# Editing a nanobody against the sulfur carrier protein ThiS

A surface that mixes small aliphatic side chains, exposed backbone and charged groups poses a double problem: a binder must cover the nonpolar parts while finding partners for the polar ones. The site considered here, formed mostly by strands and loops of the sulfur carrier protein ThiS from the Bacteroidota/Chlorobiota group, is such a surface.

Target sequence: MKVRVNSEKYELNDGDRVIALLKRLDLEGKKGFAVAVNAEVVPRSRWSDFLLHEEDEIIIISAAQGG

Starting nanobody: QVKLQESGGGLVQPGGSLRLSCASSVPLSSISVWGWYRQAPGKQRELVAGIFFNGITYYADSVKGRFTISRDDAKNTVFLQMNSLTTEDTAVYYCNAQAVYGDDVETYWGQGTQVTVSS

Predicted starting complex, target first:
């Protein structure tokens, strides 16, 4: 399946969840950011069970980095 | 605390247009994602549109091409322009703000504004 992360396309496996994407981006276990899927912020506690779908729009939001 | 106040709802005929406003008590730039949600009677609340701090927008498939989310930072206001309305768009529309603090997210809701599309 294809998704977009900060406007760039990524190919994932069908049934992948947010945590799988973050592992590919080397962001698993890091702090100071949030993930939004289709304009809804997904809390860290839901990353392991939140399903991604074809053409989902994912935005990585850097907390505290703006200031 | 963030206070959100929606306005611009009302009664409109099918095919008509409305523009919703959401006045914010904080600068729009202090919020990561601004959104409009709606809830029709007997249904679950659903996301309609969102706009991120970096200008990227998102729309539900049911409103693409008809609705436009926008923001005016000088007025601390988020807008939803709704065109080509149908009776299926009848709902209470809520403004939503999602602020990211470290690993946490705080979510704020307005009280809602009624939109009724009827002949």
């Amino acid at each position: 399946m294809k998704v977009r992360v900060n406007s760039e396309k990524y190919e994932l496996n069908d049934g992948d969840r947010v945590i799988a994407l973050l592992k590919r981006l080397d962001l698993e276990g890091k702090k100071g950011f949030a993930v939004a899927v289709n304009a809804e912020v997904v809390p860290r506690s839901r990353w392991s069970d939140f399903l991604l779908h074809e053409e989902d729009e994912i935005i990585i939001i850097s907390a505290a980095q703006g200031g | 605390q963030v206070k959100l106040q929606e306005s611009g709802g009302g009664l409109v005929q099918p095919g008509g247009s409305l523009r919703l406003s959401c006045a914010s008590s904080v600068p729009l730039s202090s919020i990561s994602v601004w959104g409009w949600y709606r809830q029709a009677p007997g249904k679950q609340r659903e996301l309609v549109a969102g706009i991120f701090f970096n200008g990227i927008t998102y729309y539900a498939d049911s409103v693409k091409g008809r609705f436009t989310i926008s923001r005016d930072d000088a007025k601390n206001t988020v807008f939803l322009q709704m065109n080509s309305l149908t009776t299926e768009d009848t709902a209470v529309y809520y403004c939503n703000a999602q602020a990211v603090y470290g690993d946490d997210v705080e979510t704020y809701w307005g009280q809602g504004t009624q939109v009724t599309v009827s002949s």

All structures and binding outcomes here are predicted rather than measured. Residues are numbered sequentially along each chain, not by an antibody scheme. Each variant is made from the running best, initially the starting nanobody.

## V33F/Y58Q/D103E

Incorporating V33F/Y58Q/D103E is predicted to reduce affinity. Beforehand, binder Val33 (CDR1) rests on target Ala39, binder Tyr58 (CDR2) covers target Asn38 and Ala39, and binder Asp103 (CDR3) forms a salt bridge with target Arg44. The variant cannot be placed reliably on the target, so its contacts are unknown and no single edit can be blamed.

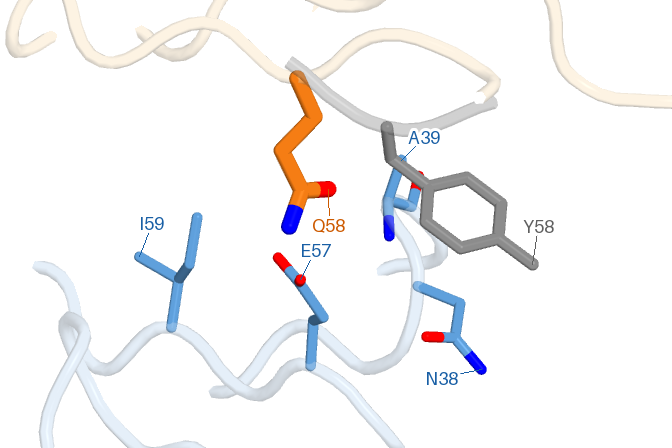
Y58Q near target Asn38, Ala39, Glu57 and Ile59, with the old side chain gray, the new one orange and target residues blue. The close-ups each come from a single predicted structure, whose polar contacts are dashed; a bond that most other predictions lack is treated as absent in the text.

## N54H/V100A

Relative to the running best, N54H/V100A strengthens the predicted association. In CDR2, Asn54 has no steady contact, whereas His54 grazes target Ile59. In CDR3, Val100 lies against target Ala34 and Ile61, whereas Ala100 meets target Ala63 and forms a backbone-to-backbone hydrogen bond with Ala64. Binder Asp103 gains a similar bond with target Arg44, while framework Leu47 leaves target Ala39. CDR3 may be better seated, although the two edits' contributions are not separated. Both are carried forward.

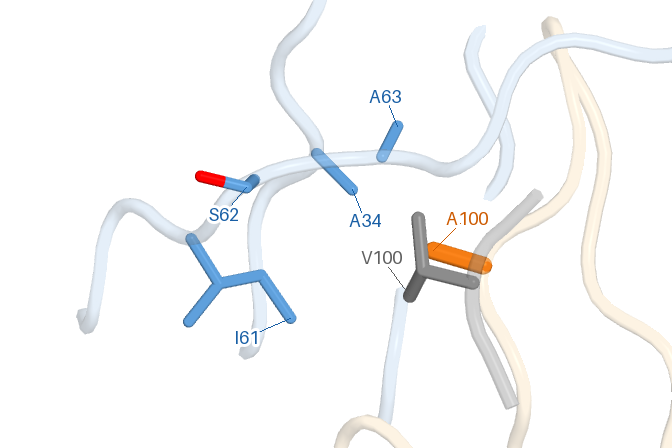
V100A beside target Ala34, Ile61, Ser62 and Ala63.

## F52A/Y58R

What F52A/Y58R does to predicted binding is weaken it greatly. Phe52 in CDR2 spans target Ala36, Ala39, Ile59 and Ile61, of which alanine reaches only Ile59. Binder Arg58 hydrogen-bonds to target Asn38 and the Glu55 backbone but gives up the tyrosine's contact with Ala39. These bonds and some added packing elsewhere apparently cannot replace the lost nonpolar coverage, though either edit could be responsible.

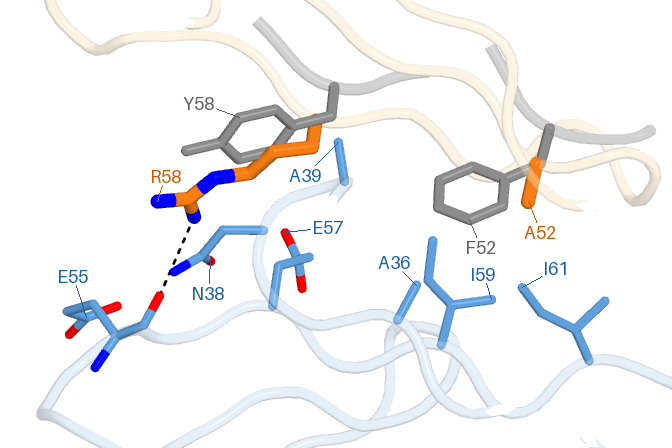
F52A/Y58R among target Ala36, Asn38, Ala39, Glu55, Glu57, Ile59 and Ile61.

## Y58H

With Y58H, the binder is predicted to rank above the running best. Histidine keeps the tyrosine's packing against target Asn38 and Ala39 and hydrogen-bonds to target Glu57, which the tyrosine only leans against. Binder Leu47 also regains target Ala39. The smaller ring plausibly positions a donor for the acidic residue without sacrificing coverage. The edit is carried forward.

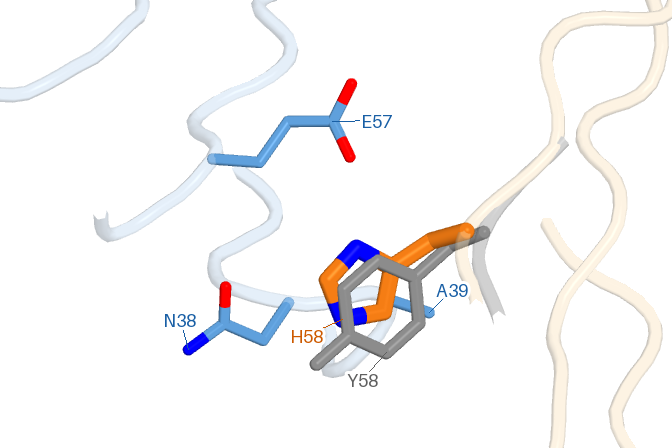
Y58H beside target Asn38, Ala39 and Glu57.

## S29D/V105A

For S29D/V105A, the computed consequence for complex formation is a large loss. In CDR1, Asp29 brushes target Ala64, where serine has no steady contact. In CDR3, Ala105 still touches target Val41 and Pro43, as valine does, and the backbone hydrogen bond of binder Asp103 moves from target Arg44 to Ser45. Thinner packing or the added charge could account for the loss.

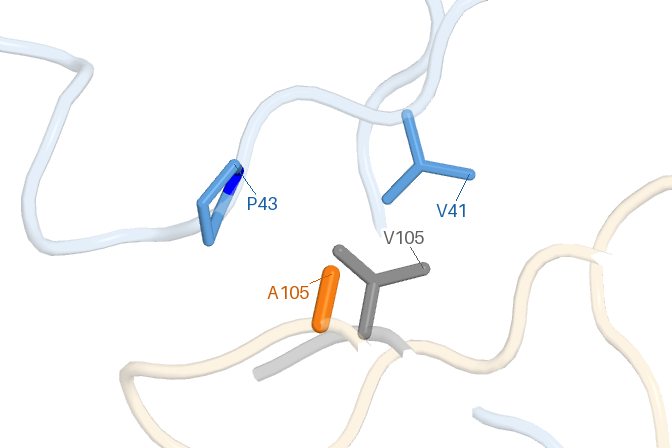
V105A beside target Val41 and Pro43.

## S32T/H58R/Q98M

Incorporating S32T/H58R/Q98M is expected to reduce affinity sharply. In the running best, Ser32 (CDR1) grazes target Ile61, binder His58 bonds to target Glu57, and Gln98 (CDR3) hydrogen-bonds to the target backbone at Ala39 and Val41. Methionine lacks the amide for those bonds, a plausible cost, but there are three edits and no dependable model of the new complex.

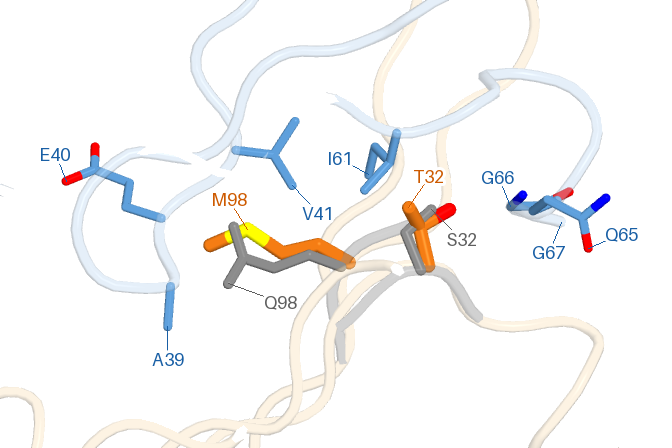
Q98M and S32T, laid onto the earlier design's pose, near target Ala39, Glu40, Val41 and Ile61.

## V33I

Relative to the running best, V33I weakens the modelled association. Binder Ile33 retains the valine's contact with target Ala39 and adds Ile61, but binder Leu47 loses its hold on Ala39. The extra bulk may disturb neighbouring packing, which would also fit the earlier variant containing V33F.

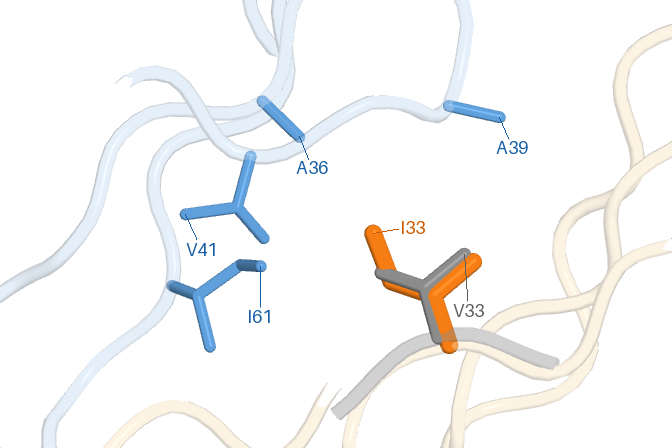
V33I among target Ala36, Ala39, Val41 and Ile61.

## A99S

What A99S does to predicted binding is weaken it. Neither alanine nor serine at this CDR3 position steadily touches the target, so the contacts do not explain the result.

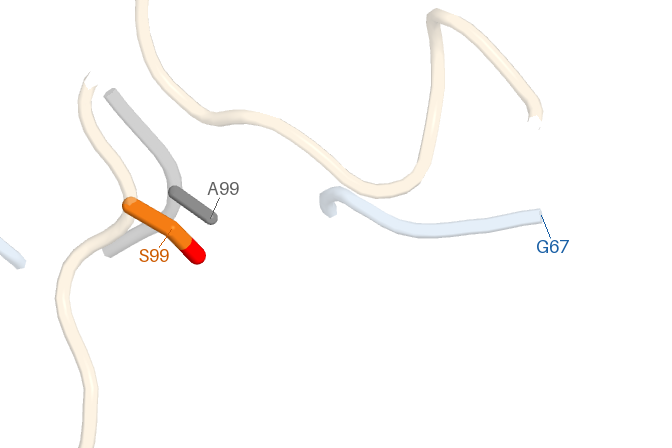
A99S shown with target Gly67.

## A100V

With A100V, the binder is predicted to rank about level with the running best. Binder Ala100 by now only skims target Ala34, Val41 and Ala63, and valine packs more fully against all three to no evident benefit. This reversal suggests that V100A alone may not explain the gain from N54H/V100A. Alanine is retained.

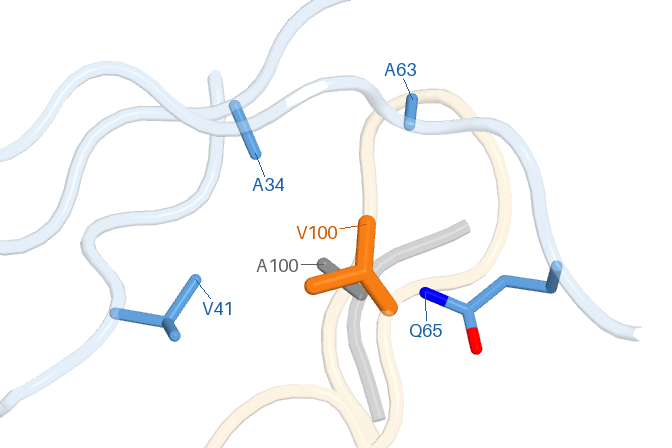
A100V among target Ala34, Val41, Ala63 and Gln65.

## S30G/Q98Y

For S30G/Q98Y, the predicted effect on complex formation is a large loss, and no reliable binding arrangement emerges. Ser30 in CDR1 has no steady contact to lose, whereas a bulky tyrosine is unlikely to reproduce the bonds from binder Gln98 to the target backbone. Q98Y is the likelier cause, although glycine could also loosen CDR1.

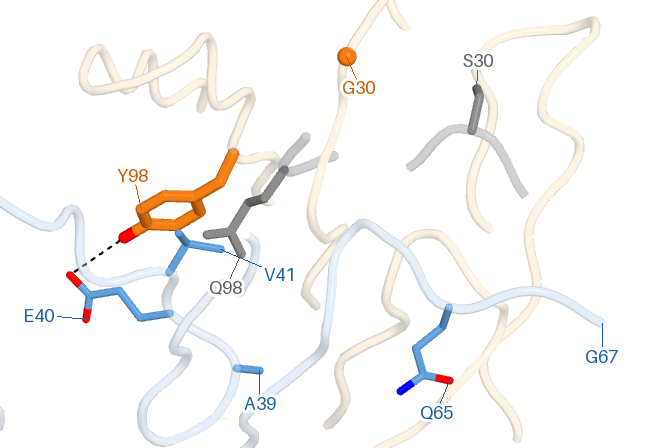
S30G/Q98Y with target Ala39, Glu40, Val41, Gln65 and Gly67.

## F52Q/D103P

Incorporating F52Q/D103P is predicted to reduce affinity greatly. Glutamine replaces the ring covering the target's alanine and isoleucine patch with a polar group. Proline lacks both the charge that pairs with target Arg44 and a backbone NH. Either change could be costly, but the modelled complex is too uncertain to assign contacts.

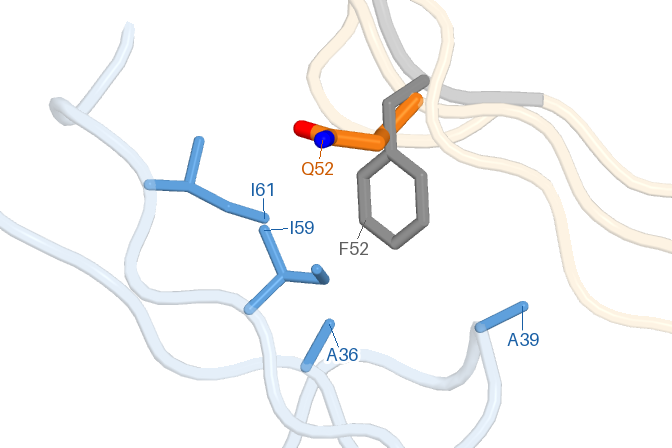
F52Q beside target Ala36, Ala39, Ile59 and Ile61.

## S30H/S32H/Q98I

Relative to the running best, S30H/S32H/Q98I severely weakens the computed association and leaves the binder's placement unresolved. The two binder serines make little contact beforehand, while isoleucine cannot supply the glutamine's hydrogen bonds to target Ala39 and Val41. All three replacements of binder Gln98 accompany large losses, though none occurs alone.

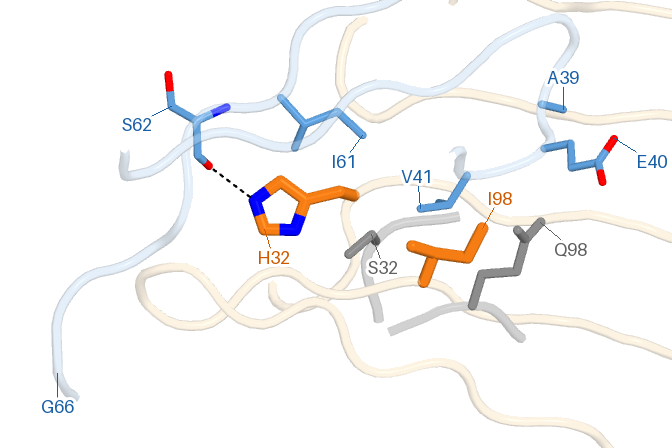
Q98I and S32H near target Ala39, Glu40, Val41, Ile61 and Ser62.

## I31P/F53L/D103E

What I31P/F53L/D103E does to predicted binding is weaken it greatly. Beforehand, Ile31 (CDR1) has no steady contact, Phe53 (CDR2) lies on target Ile61, and binder Asp103 engages target Arg44 through charge, packing and backbone. Proline may distort its loop, leucine offers less surface, and glutamate may overreach. Without a trustworthy structure, these remain possibilities.

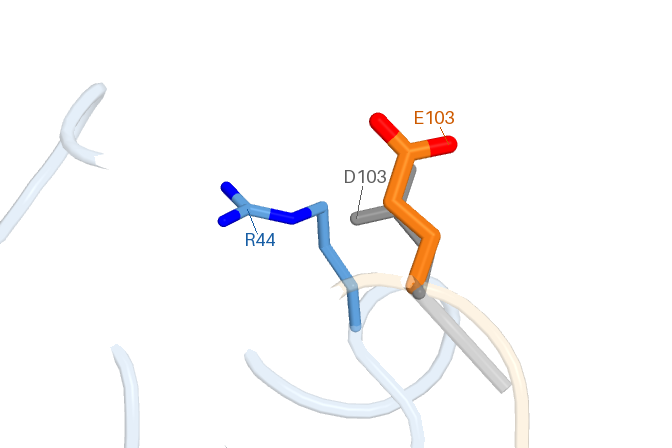
D103E beside target Arg44.

## H58R/A100V

With H58R/A100V, the binder is predicted to rank far below the running best, and its position on the target is uncertain. Because A100V alone is about neutral, the result points to H58R. Despite a charge complementary to target Glu57, the long arginine probably cannot reproduce the histidine's compact fit against target Asn38, Ala39 and Glu57.

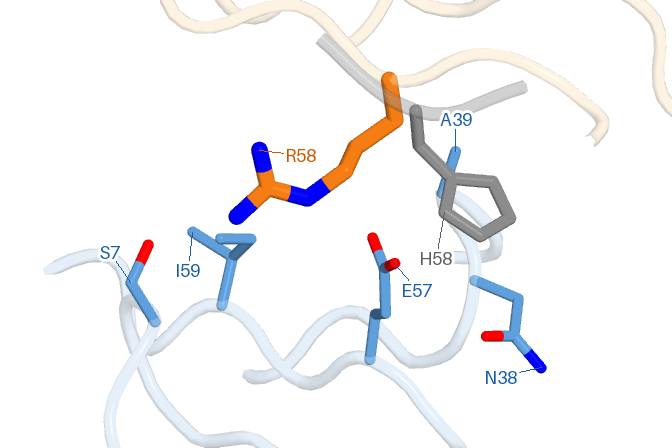
H58R among target Ser7, Asn38, Ala39, Glu57 and Ile59.

## V105I

For V105I, the computed consequence for complex formation is a large loss. Isoleucine touches target Val41 and Pro43 just as valine does, while binder Asp103 loses its backbone hydrogen bond with target Arg44. These contacts hardly explain so large an effect. Together with the variant containing V105A, the result suggests a narrow size preference.

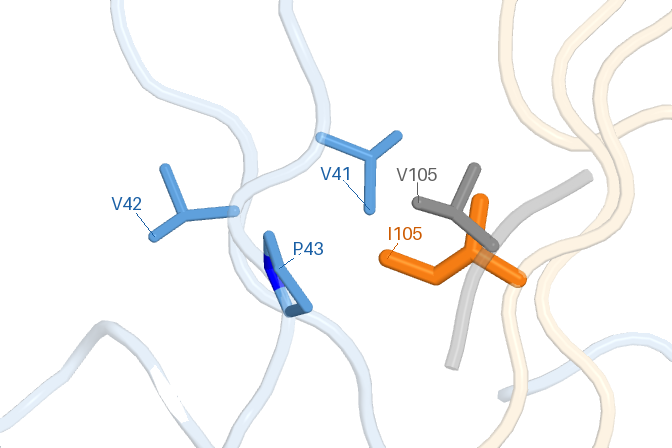
V105I beside target Val41, Val42 and Pro43.

## S32R/F53Y/G102P

Incorporating S32R/F53Y/G102P is predicted to boost affinity. Where serine only grazes target Ile61, binder Arg32 hydrogen-bonds to the target backbone at Ser62 and Ala63 and rests against Ala64. Binder Tyr53 keeps the phenylalanine's contact with target Ile61 and adds a bond to the Ser62 backbone. In CDR3, Pro102 turns the glycine's light touch on target Ala63 into packing.

Binder Ala100 also settles onto target Val41, while binder Asp103 keeps only its salt bridge with target Arg44, so their backbone bond appears dispensable. Supplying partners for exposed target backbone plausibly drives the gain, but no edit is isolated. All three are carried forward.

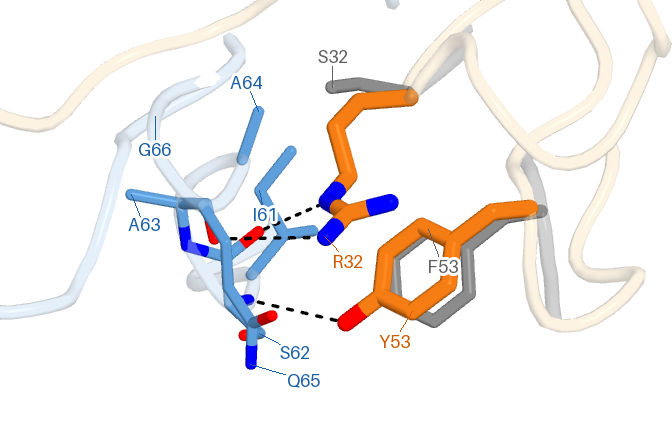
S32R and F53Y along target Ile61 through Gly66.

## The design with S32R/F53Y/N54H/Y58H/V100A/G102P

The overall best design carries these six edits and is predicted to bind far better than the starting nanobody. Its interface is modelled with confidence, although framework Lys64 sits near the like-charged target Arg4.

Final sequence: QVKLQESGGGLVQPGGSLRLSCASSVPLSSIRVWGWYRQAPGKQRELVAGIFYHGITHYADSVKGRFTISRDDAKNTVFLQMNSLTTEDTAVYYCNAQAAYPDDVETYWGQGTQVTVSS

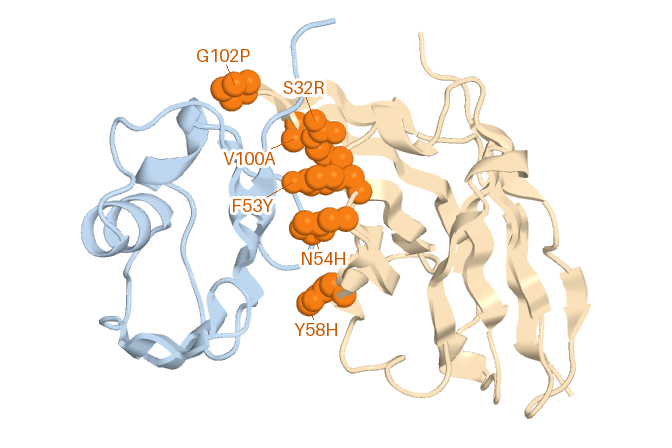
The final complex, with the target pale blue, the binder pale orange and side chains that differ from the start as orange spheres.

## What this target asks of a binder

The predictions favor aromatic coverage of the target's Ala36, Ala39, Ile59 and Ile61 patch, supplied by binder Phe52 and Tyr53. Around it, they favor side chains that hydrogen-bond to target backbone: binder Gln98 at target Ala39 and Val41, and binder Arg32 and Tyr53 around target Ser62. A compact histidine at binder position 58 suits target Glu57, and is the only gain traced to a single edit. Binder Asp103 pairs with target Arg44, binder Val105 fits against target Val41 and Pro43, and binder position 100 accepts alanine or valine where compared.

In the binder, the predictions disfavor enlarging Val33 or Val105, serine at position 99 and arginine at position 58. Replacing Phe52, Gln98 or Asp103, or shrinking Val105, also appears best avoided, although that evidence comes only from combined edits.